Biochemist: How does a minibinder grip a surface of greasy helical side chains, interrupted by backbone polar groups and a few charges? That is the problem at this site on an Actinomycetes Fe-S oxidoreductase.

The target sequence is: MRPLLALVLRANRATSALVGLLAARVARWDGATCTDVDGLRVCAGARGRSFARGGTCYGDTYVTGSSPAAVSPERLRHERVHQEQWRRFGLLFPLLYALAGADPLRNRFETAAGLEDGGYRRAGR

The starting binder is: DLRYFHYLLLRISTRIFRRIVAAARRAGGATPRLRALERKLDLLEEFAEDMLAALRERRRNPGSPRARSELFEEFMKAGDVAAFARYLERRA

Structural biologist: Every structure and outcome here is computed; none is measured. Each mutant is compared with the parent sequence, the best design so far.

Biochemist: Is the binder mutant R3→A + L9→E expected to keep, gain or lose binding?

Structural biologist: Likely to lose it badly, with no reliable bound arrangement. In helix 1, R3 only grazes the target, but L9 rests against target V19 and Y58. Burying a carboxylate there is probably costly.

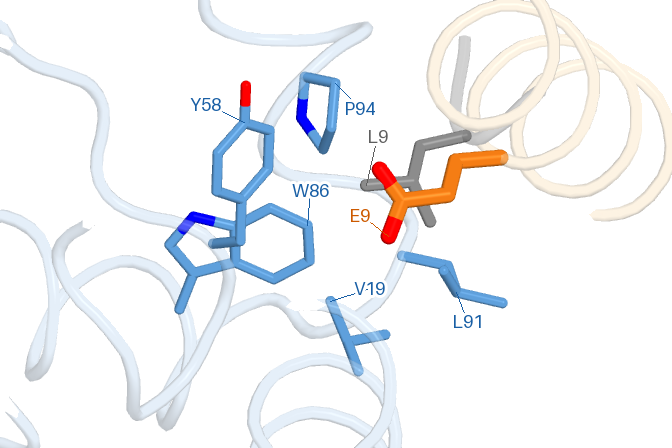
Binder L9→E near target V19 and Y58, with the old side chain gray, the new one orange and target residues blue. Throughout, dashed lines are the polar contacts of just the one model drawn; some don't hold up in repeat predictions, and the text doesn't count them.

Biochemist: What's L2→M + G79→S + V81→N likely to do?

Structural biologist: Likely enhance binding, so this becomes the parent sequence. Flexible M2 keeps target V26 and V63, adds A27, F51 and Y58, and makes a backbone hydrogen bond to D30. In helix 4, N81 keeps valine's contacts with target G101 and A102, adds Y97 and A98, and hydrogen-bonds to the Y97 and G101 backbones. Either could help; loop residue S79 makes no lasting contact.

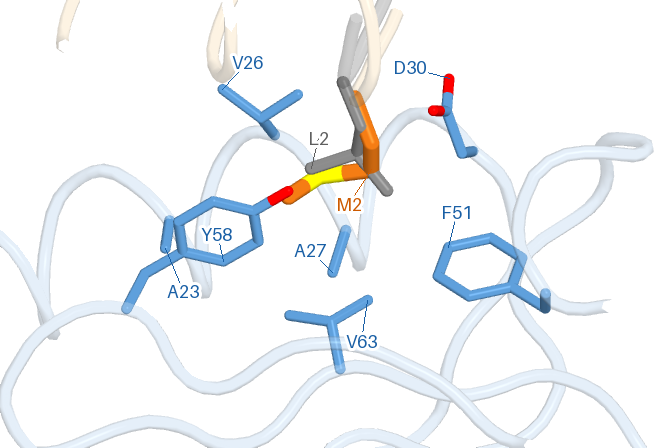
Binder L2→M among target V26, A27, D30, F51, Y58 and V63.

Biochemist: Is F75→A + A82→E + A85→E predicted to strengthen or weaken binding?

Structural biologist: Neither; predicted binding stays about the same, and the parent sequence stands. Both helix 4 glutamates lean on target A102, which the alanines only brushed, without evident benefit. Position 75, in helix 3, stays off the interface.

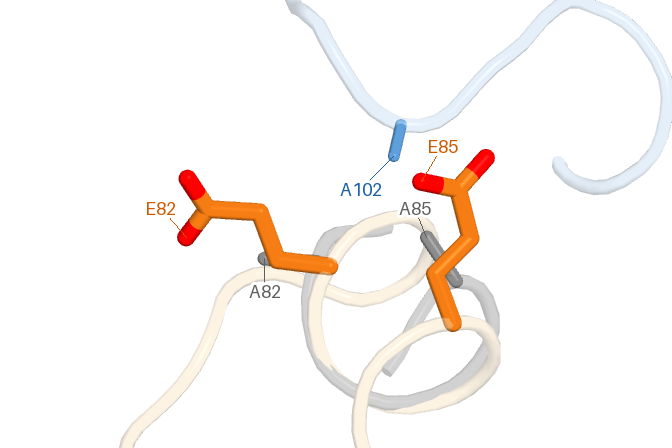
Binder A82→E + A85→E beside target A102.

Biochemist: Does R3→L + L9→K + L41→V + N81→L improve recognition?

Structural biologist: No, predicted recognition worsens sharply, leaving no credible complex. In the parent sequence, R3 touches target S50 and L41 touches target L95. Lysine brings charge into L9's hydrophobic seat, while leucine cannot make N81's side-chain hydrogen bonds. The blame may be shared.

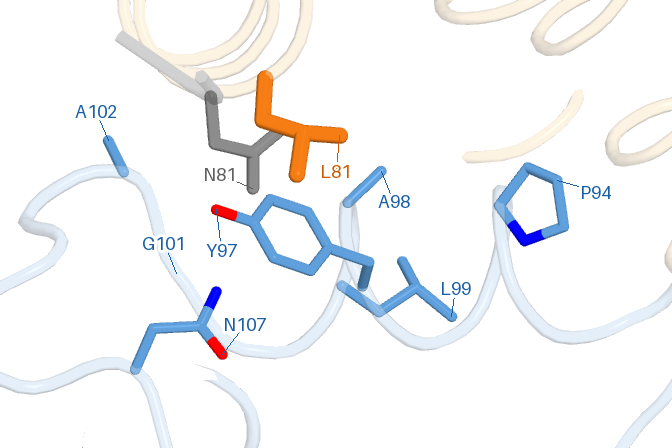
Binder N81→L, laid onto the parent sequence's pose, near target Y97, A98 and G101.

Biochemist: Is L10→F + F17→L + K40→R + F84→Y beneficial, detrimental or neutral?

Structural biologist: Detrimental, by prediction. Binder position 10 shifts from target P94 to L95, and position 17 keeps L95 but loses L92. R40 adds a hydrogen bond to target L99's backbone and Y84 skims target A98, but new contacts do not guarantee a better design.

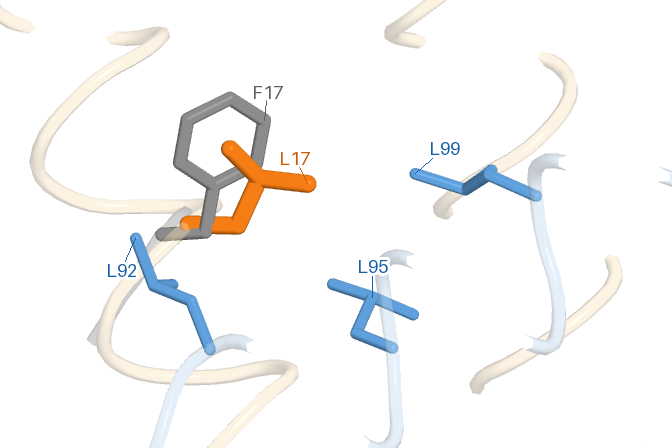
Binder F17→L near target L92, L95 and L99.

Biochemist: Should L9→F + F17→W + F84→I keep, gain or lose binding?

Structural biologist: Likely lose it heavily; the binder finds no dependable placement. F84 had no stable contact, but the other mutations enlarge side chains already touching target V19 and Y58, or L92 and L95. I suspect crowding.

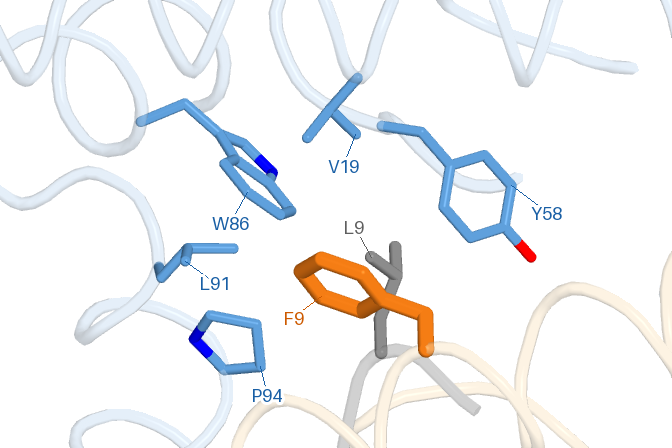
Binder L9→F near target V19, Y58 and W86.

Biochemist: What's F75→A + A78→L likely to do?

Structural biologist: Likely nothing, so it is not kept. Neither position engages the target steadily, before or after, although binder R3 picks up target R49.

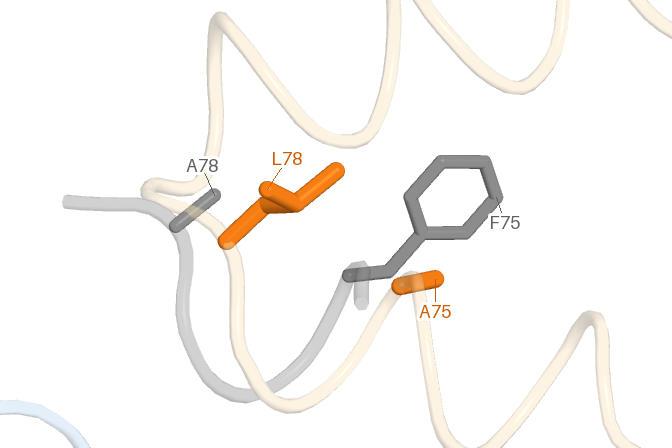
Binder F75→A + A78→L, with no target residue close enough to draw.

Biochemist: Does F17→A + L44→A + A78→L + A82→E strengthen or weaken binding?

Structural biologist: It is predicted to strengthen it, and all four mutations carry forward. The alanines largely give up F17's contacts with target L92 and L95 and L44's with target A98. L78 stays clear, and E82 only grazes target A102. However, binder I12 gains target L91, while binder S13 gains packing against L95 and a hydrogen bond to L92's backbone. Less bulk may let helix 1 settle better.

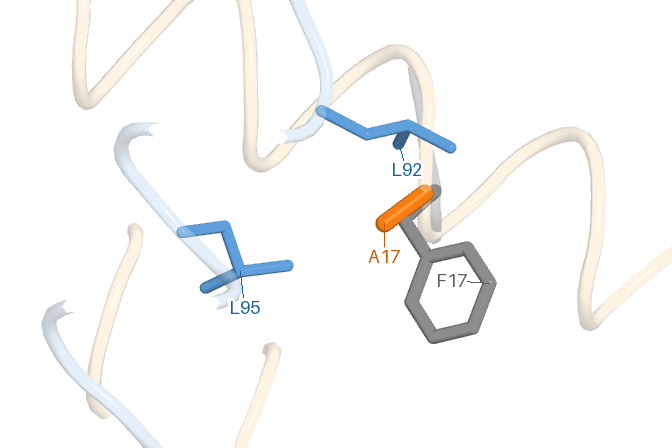
Binder F17→A beside target L92 and L95.

Biochemist: Does T14→Y + N81→V improve recognition?

Structural biologist: No; predicted recognition is about unchanged, and the parent sequence stays. Y14 rests on target L95, which threonine hardly reached. V81 retains packing but forfeits asparagine's hydrogen bonds, and binder S13 loses its bond to target L92. Gains and losses may cancel.

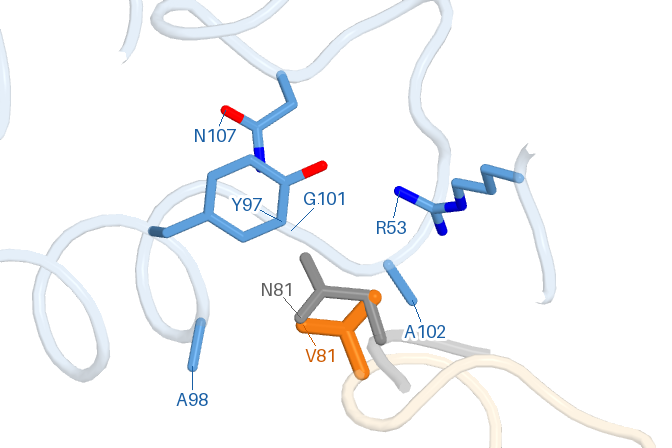
Binder N81→V near target Y97, A98, G101 and A102.

Biochemist: Which label suits E45→D + R66→L + K77→R: beneficial, detrimental or neutral?

Structural biologist: Neutral in the predictions, and not adopted. These positions, in helix 2, a loop and helix 3, lack persistent target contacts with either side chain.

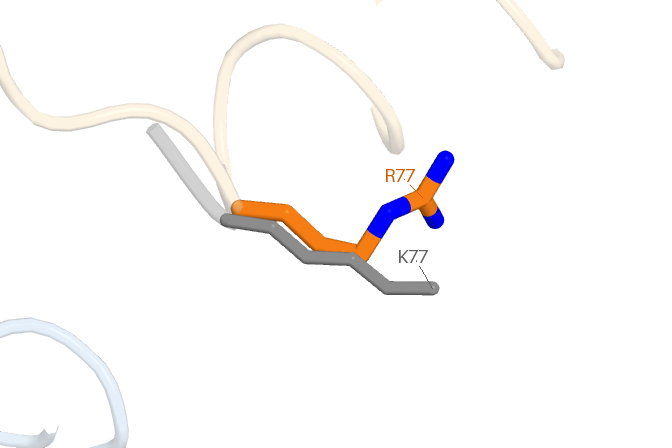
Binder K77→R, with no target residue near enough to show.

Biochemist: Is M2→V + R58→Q expected to keep, gain or lose binding?

Structural biologist: Likely to lose binding. Valine preserves most of methionine's contacts but misses target F51, plausibly through shorter reach. Binder N81 also loses its hydrogen bonds. Position 58, in helix 2, remains outside the interface.

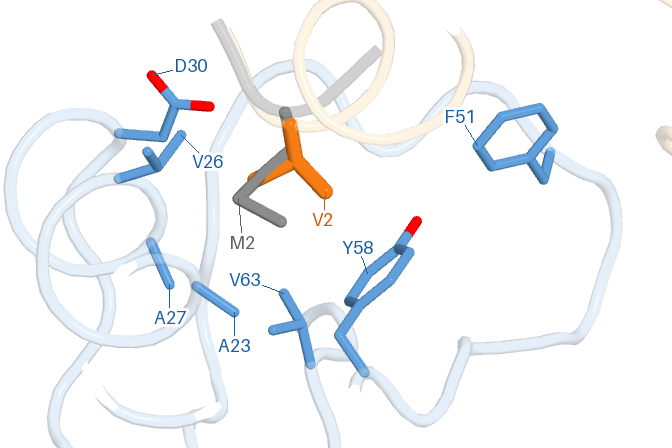
Binder M2→V among target V26, F51, Y58 and V63.

Biochemist: What's H6→L + L9→F likely to do?

Structural biologist: Likely diminish binding greatly, with no convincing complex. Leucine cannot reproduce H6's hydrogen bond to target Y58, and phenylalanine may overfill L9's space between target V19, Y58 and W86.

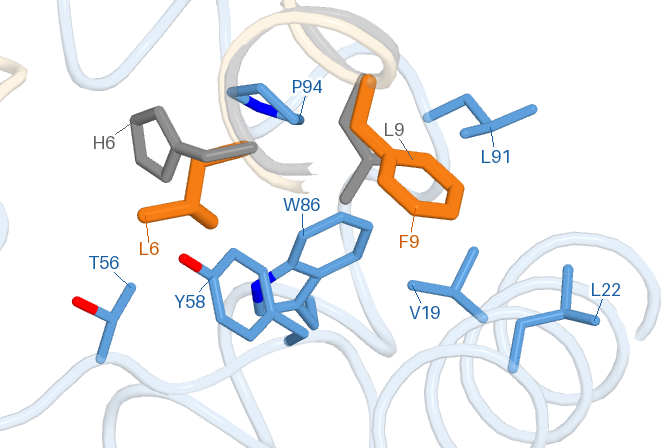
Binder H6→L + L9→F, laid onto the parent sequence's pose, near target V19, Y58 and W86.

Biochemist: Would H6→I + I12→W strengthen or weaken binding?

Structural biologist: It is predicted to weaken it severely. I6 still touches target Y58 but lacks the hydrogen bond, and W12 loses isoleucine's contact with target L91. Binder N81's bond to target Y97 goes too, so no single loss is isolated.

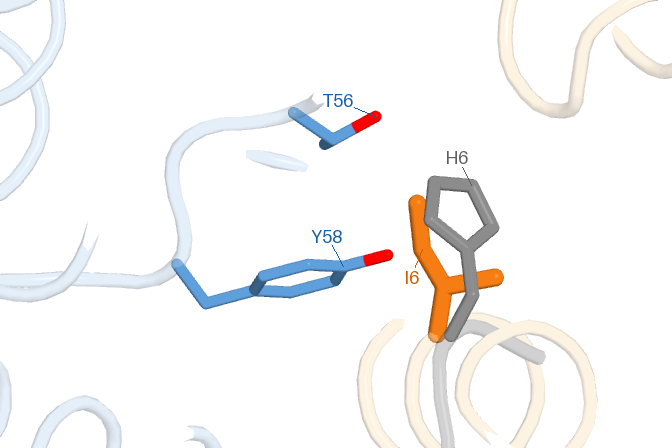
Binder H6→I beside target T56 and Y58.

Biochemist: Does M2→F + S13→V + M76→R improve recognition?

Structural biologist: No, modelled recognition is far worse, without a trustworthy placement. Valine removes the S13 hydroxyl, where serine bonded to the backbones of target L91, L92 and L95. A rigid ring may also fit M2's niche poorly. M76 only brushed target R49.

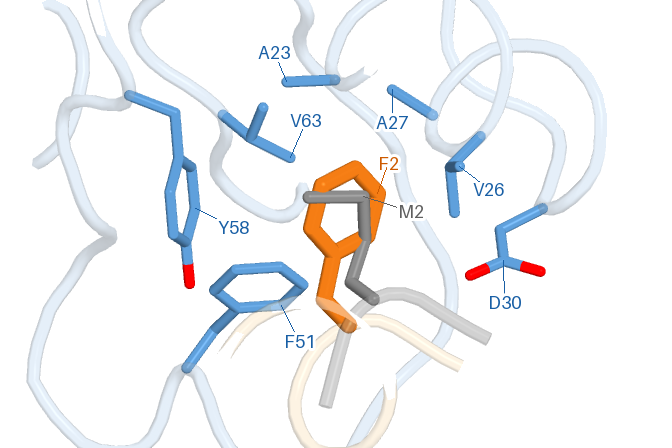
Binder M2→F among target V26, F51, Y58 and V63.

Biochemist: Beneficial, detrimental or neutral for L52→I + A85→E?

Structural biologist: Predicted beneficial, giving a new parent sequence. E85 rests on target A102, which alanine scarcely reached, and binder L10 gains target P94. Position 52, in helix 2, stays off the interface. The contacts explain little, since A85→E also appeared in a neutral mutant.

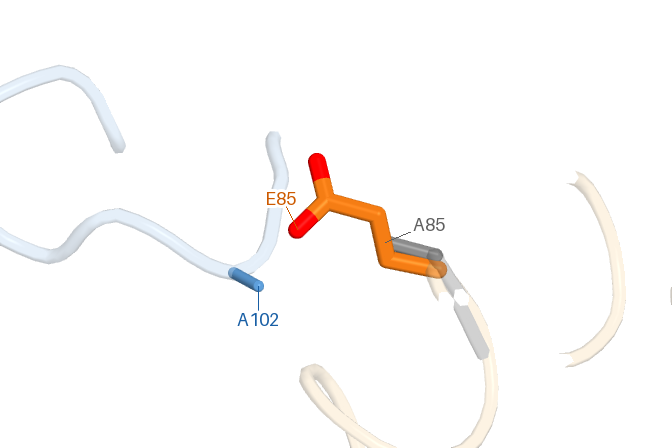
Binder A85→E beside target A102.

Biochemist: Should L9→Y + M76→D + E82→D keep, gain or lose binding?

Structural biologist: Likely lose it drastically; no reliable complex emerges. Tyrosine may crowd L9's seat. In the parent sequence, E82 now forms a salt bridge with target R53, which shorter aspartate might not reach. M76 only skimmed target R49.

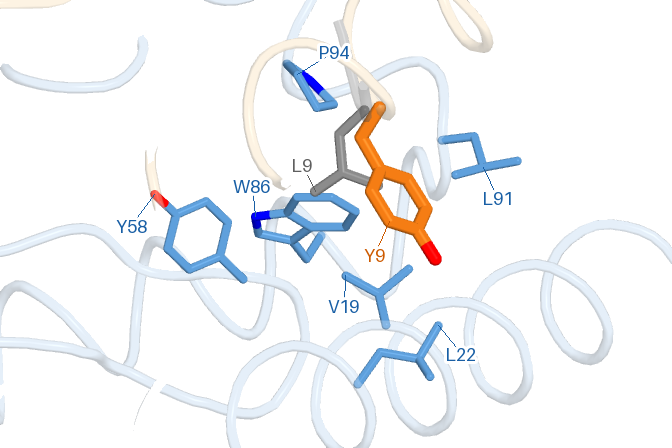
Binder L9→Y near target V19, Y58 and W86.

Biochemist: What's F75→A + M76→R likely to do?

Structural biologist: Likely diminish binding. Position 75 stays clear and 76 still grazes target R49, but binder L10 loses target L95 and binder N81 loses packing against target G101. As F75→A appeared in neutral mutants, I suspect the arginine, perhaps repelled by R49.

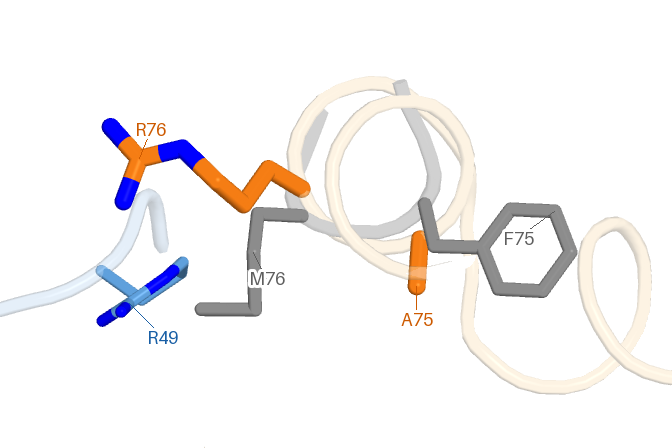
Binder F75→A + M76→R with target R49.

Biochemist: Is L10→M + K40→D + E85→I predicted to strengthen or weaken binding?

Structural biologist: Predicted to weaken it greatly. M10 retains target P94 and L95, and I85 retains A102. In helix 2, however, D40 hardly reaches target L99, perhaps for want of lysine's long hydrocarbon stem. Binder N81 also loses its bond to target Y97.

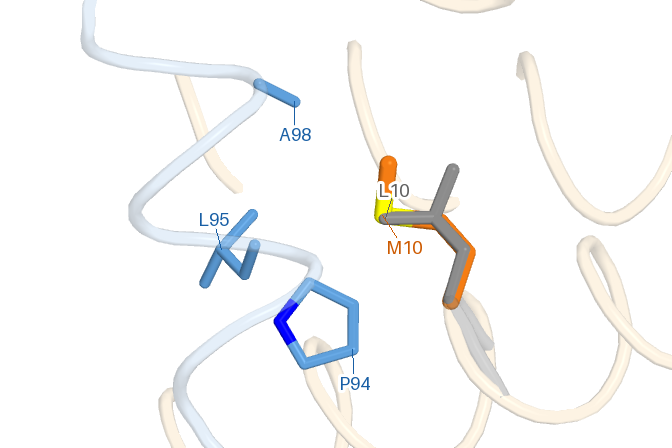
Binder L10→M near target P94, L95 and A98.

Biochemist: Which design is best overall?

Structural biologist: The one carrying L2→M + F17→A + L44→A + L52→I + A78→L + G79→S + V81→N + A82→E + A85→E. It is predicted to be far better than the start, with a confidently modelled interface.

Its sequence is: DMRYFHYLLLRISTRIARRIVAAARRAGGATPRLRALERKLDLAEEFAEDMIAALRERRRNPGSPRARSELFEEFMKLSDNEAFERYLERRA

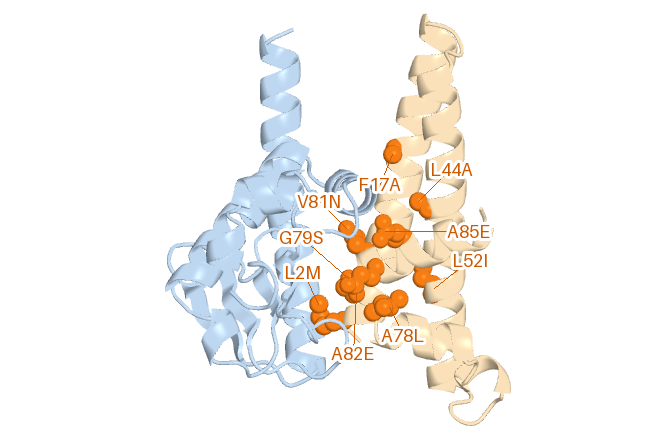
The whole final complex, with the target pale blue, the binder pale orange and side chains that differ from the start as orange spheres.

Biochemist: So what does this target want from a binder?

Structural biologist: The predictions favor a helix 1 combining fitted hydrophobic side chains with hydrogen bonders. That means flexible M2 reaching target F51, L9 between target V19, Y58 and W86, and I12 against target L91, with H6 bonding to target Y58 and small S13 to the backbone around target L92. Alanine suffices at binder 17 and 44. Elsewhere, they favor long K40 against target L99, E82 pairing with target R53, and N81 bonding to target Y97 and G101, although valine there is tolerated alongside T14→Y.

Because the mutations came in groups, these preferences are inferences. The predictions argue most consistently against charged or aromatic residues at binder position 9, and more tentatively against removing the polar groups at 6 and 13, or placing aspartate at 40 or arginine at 76.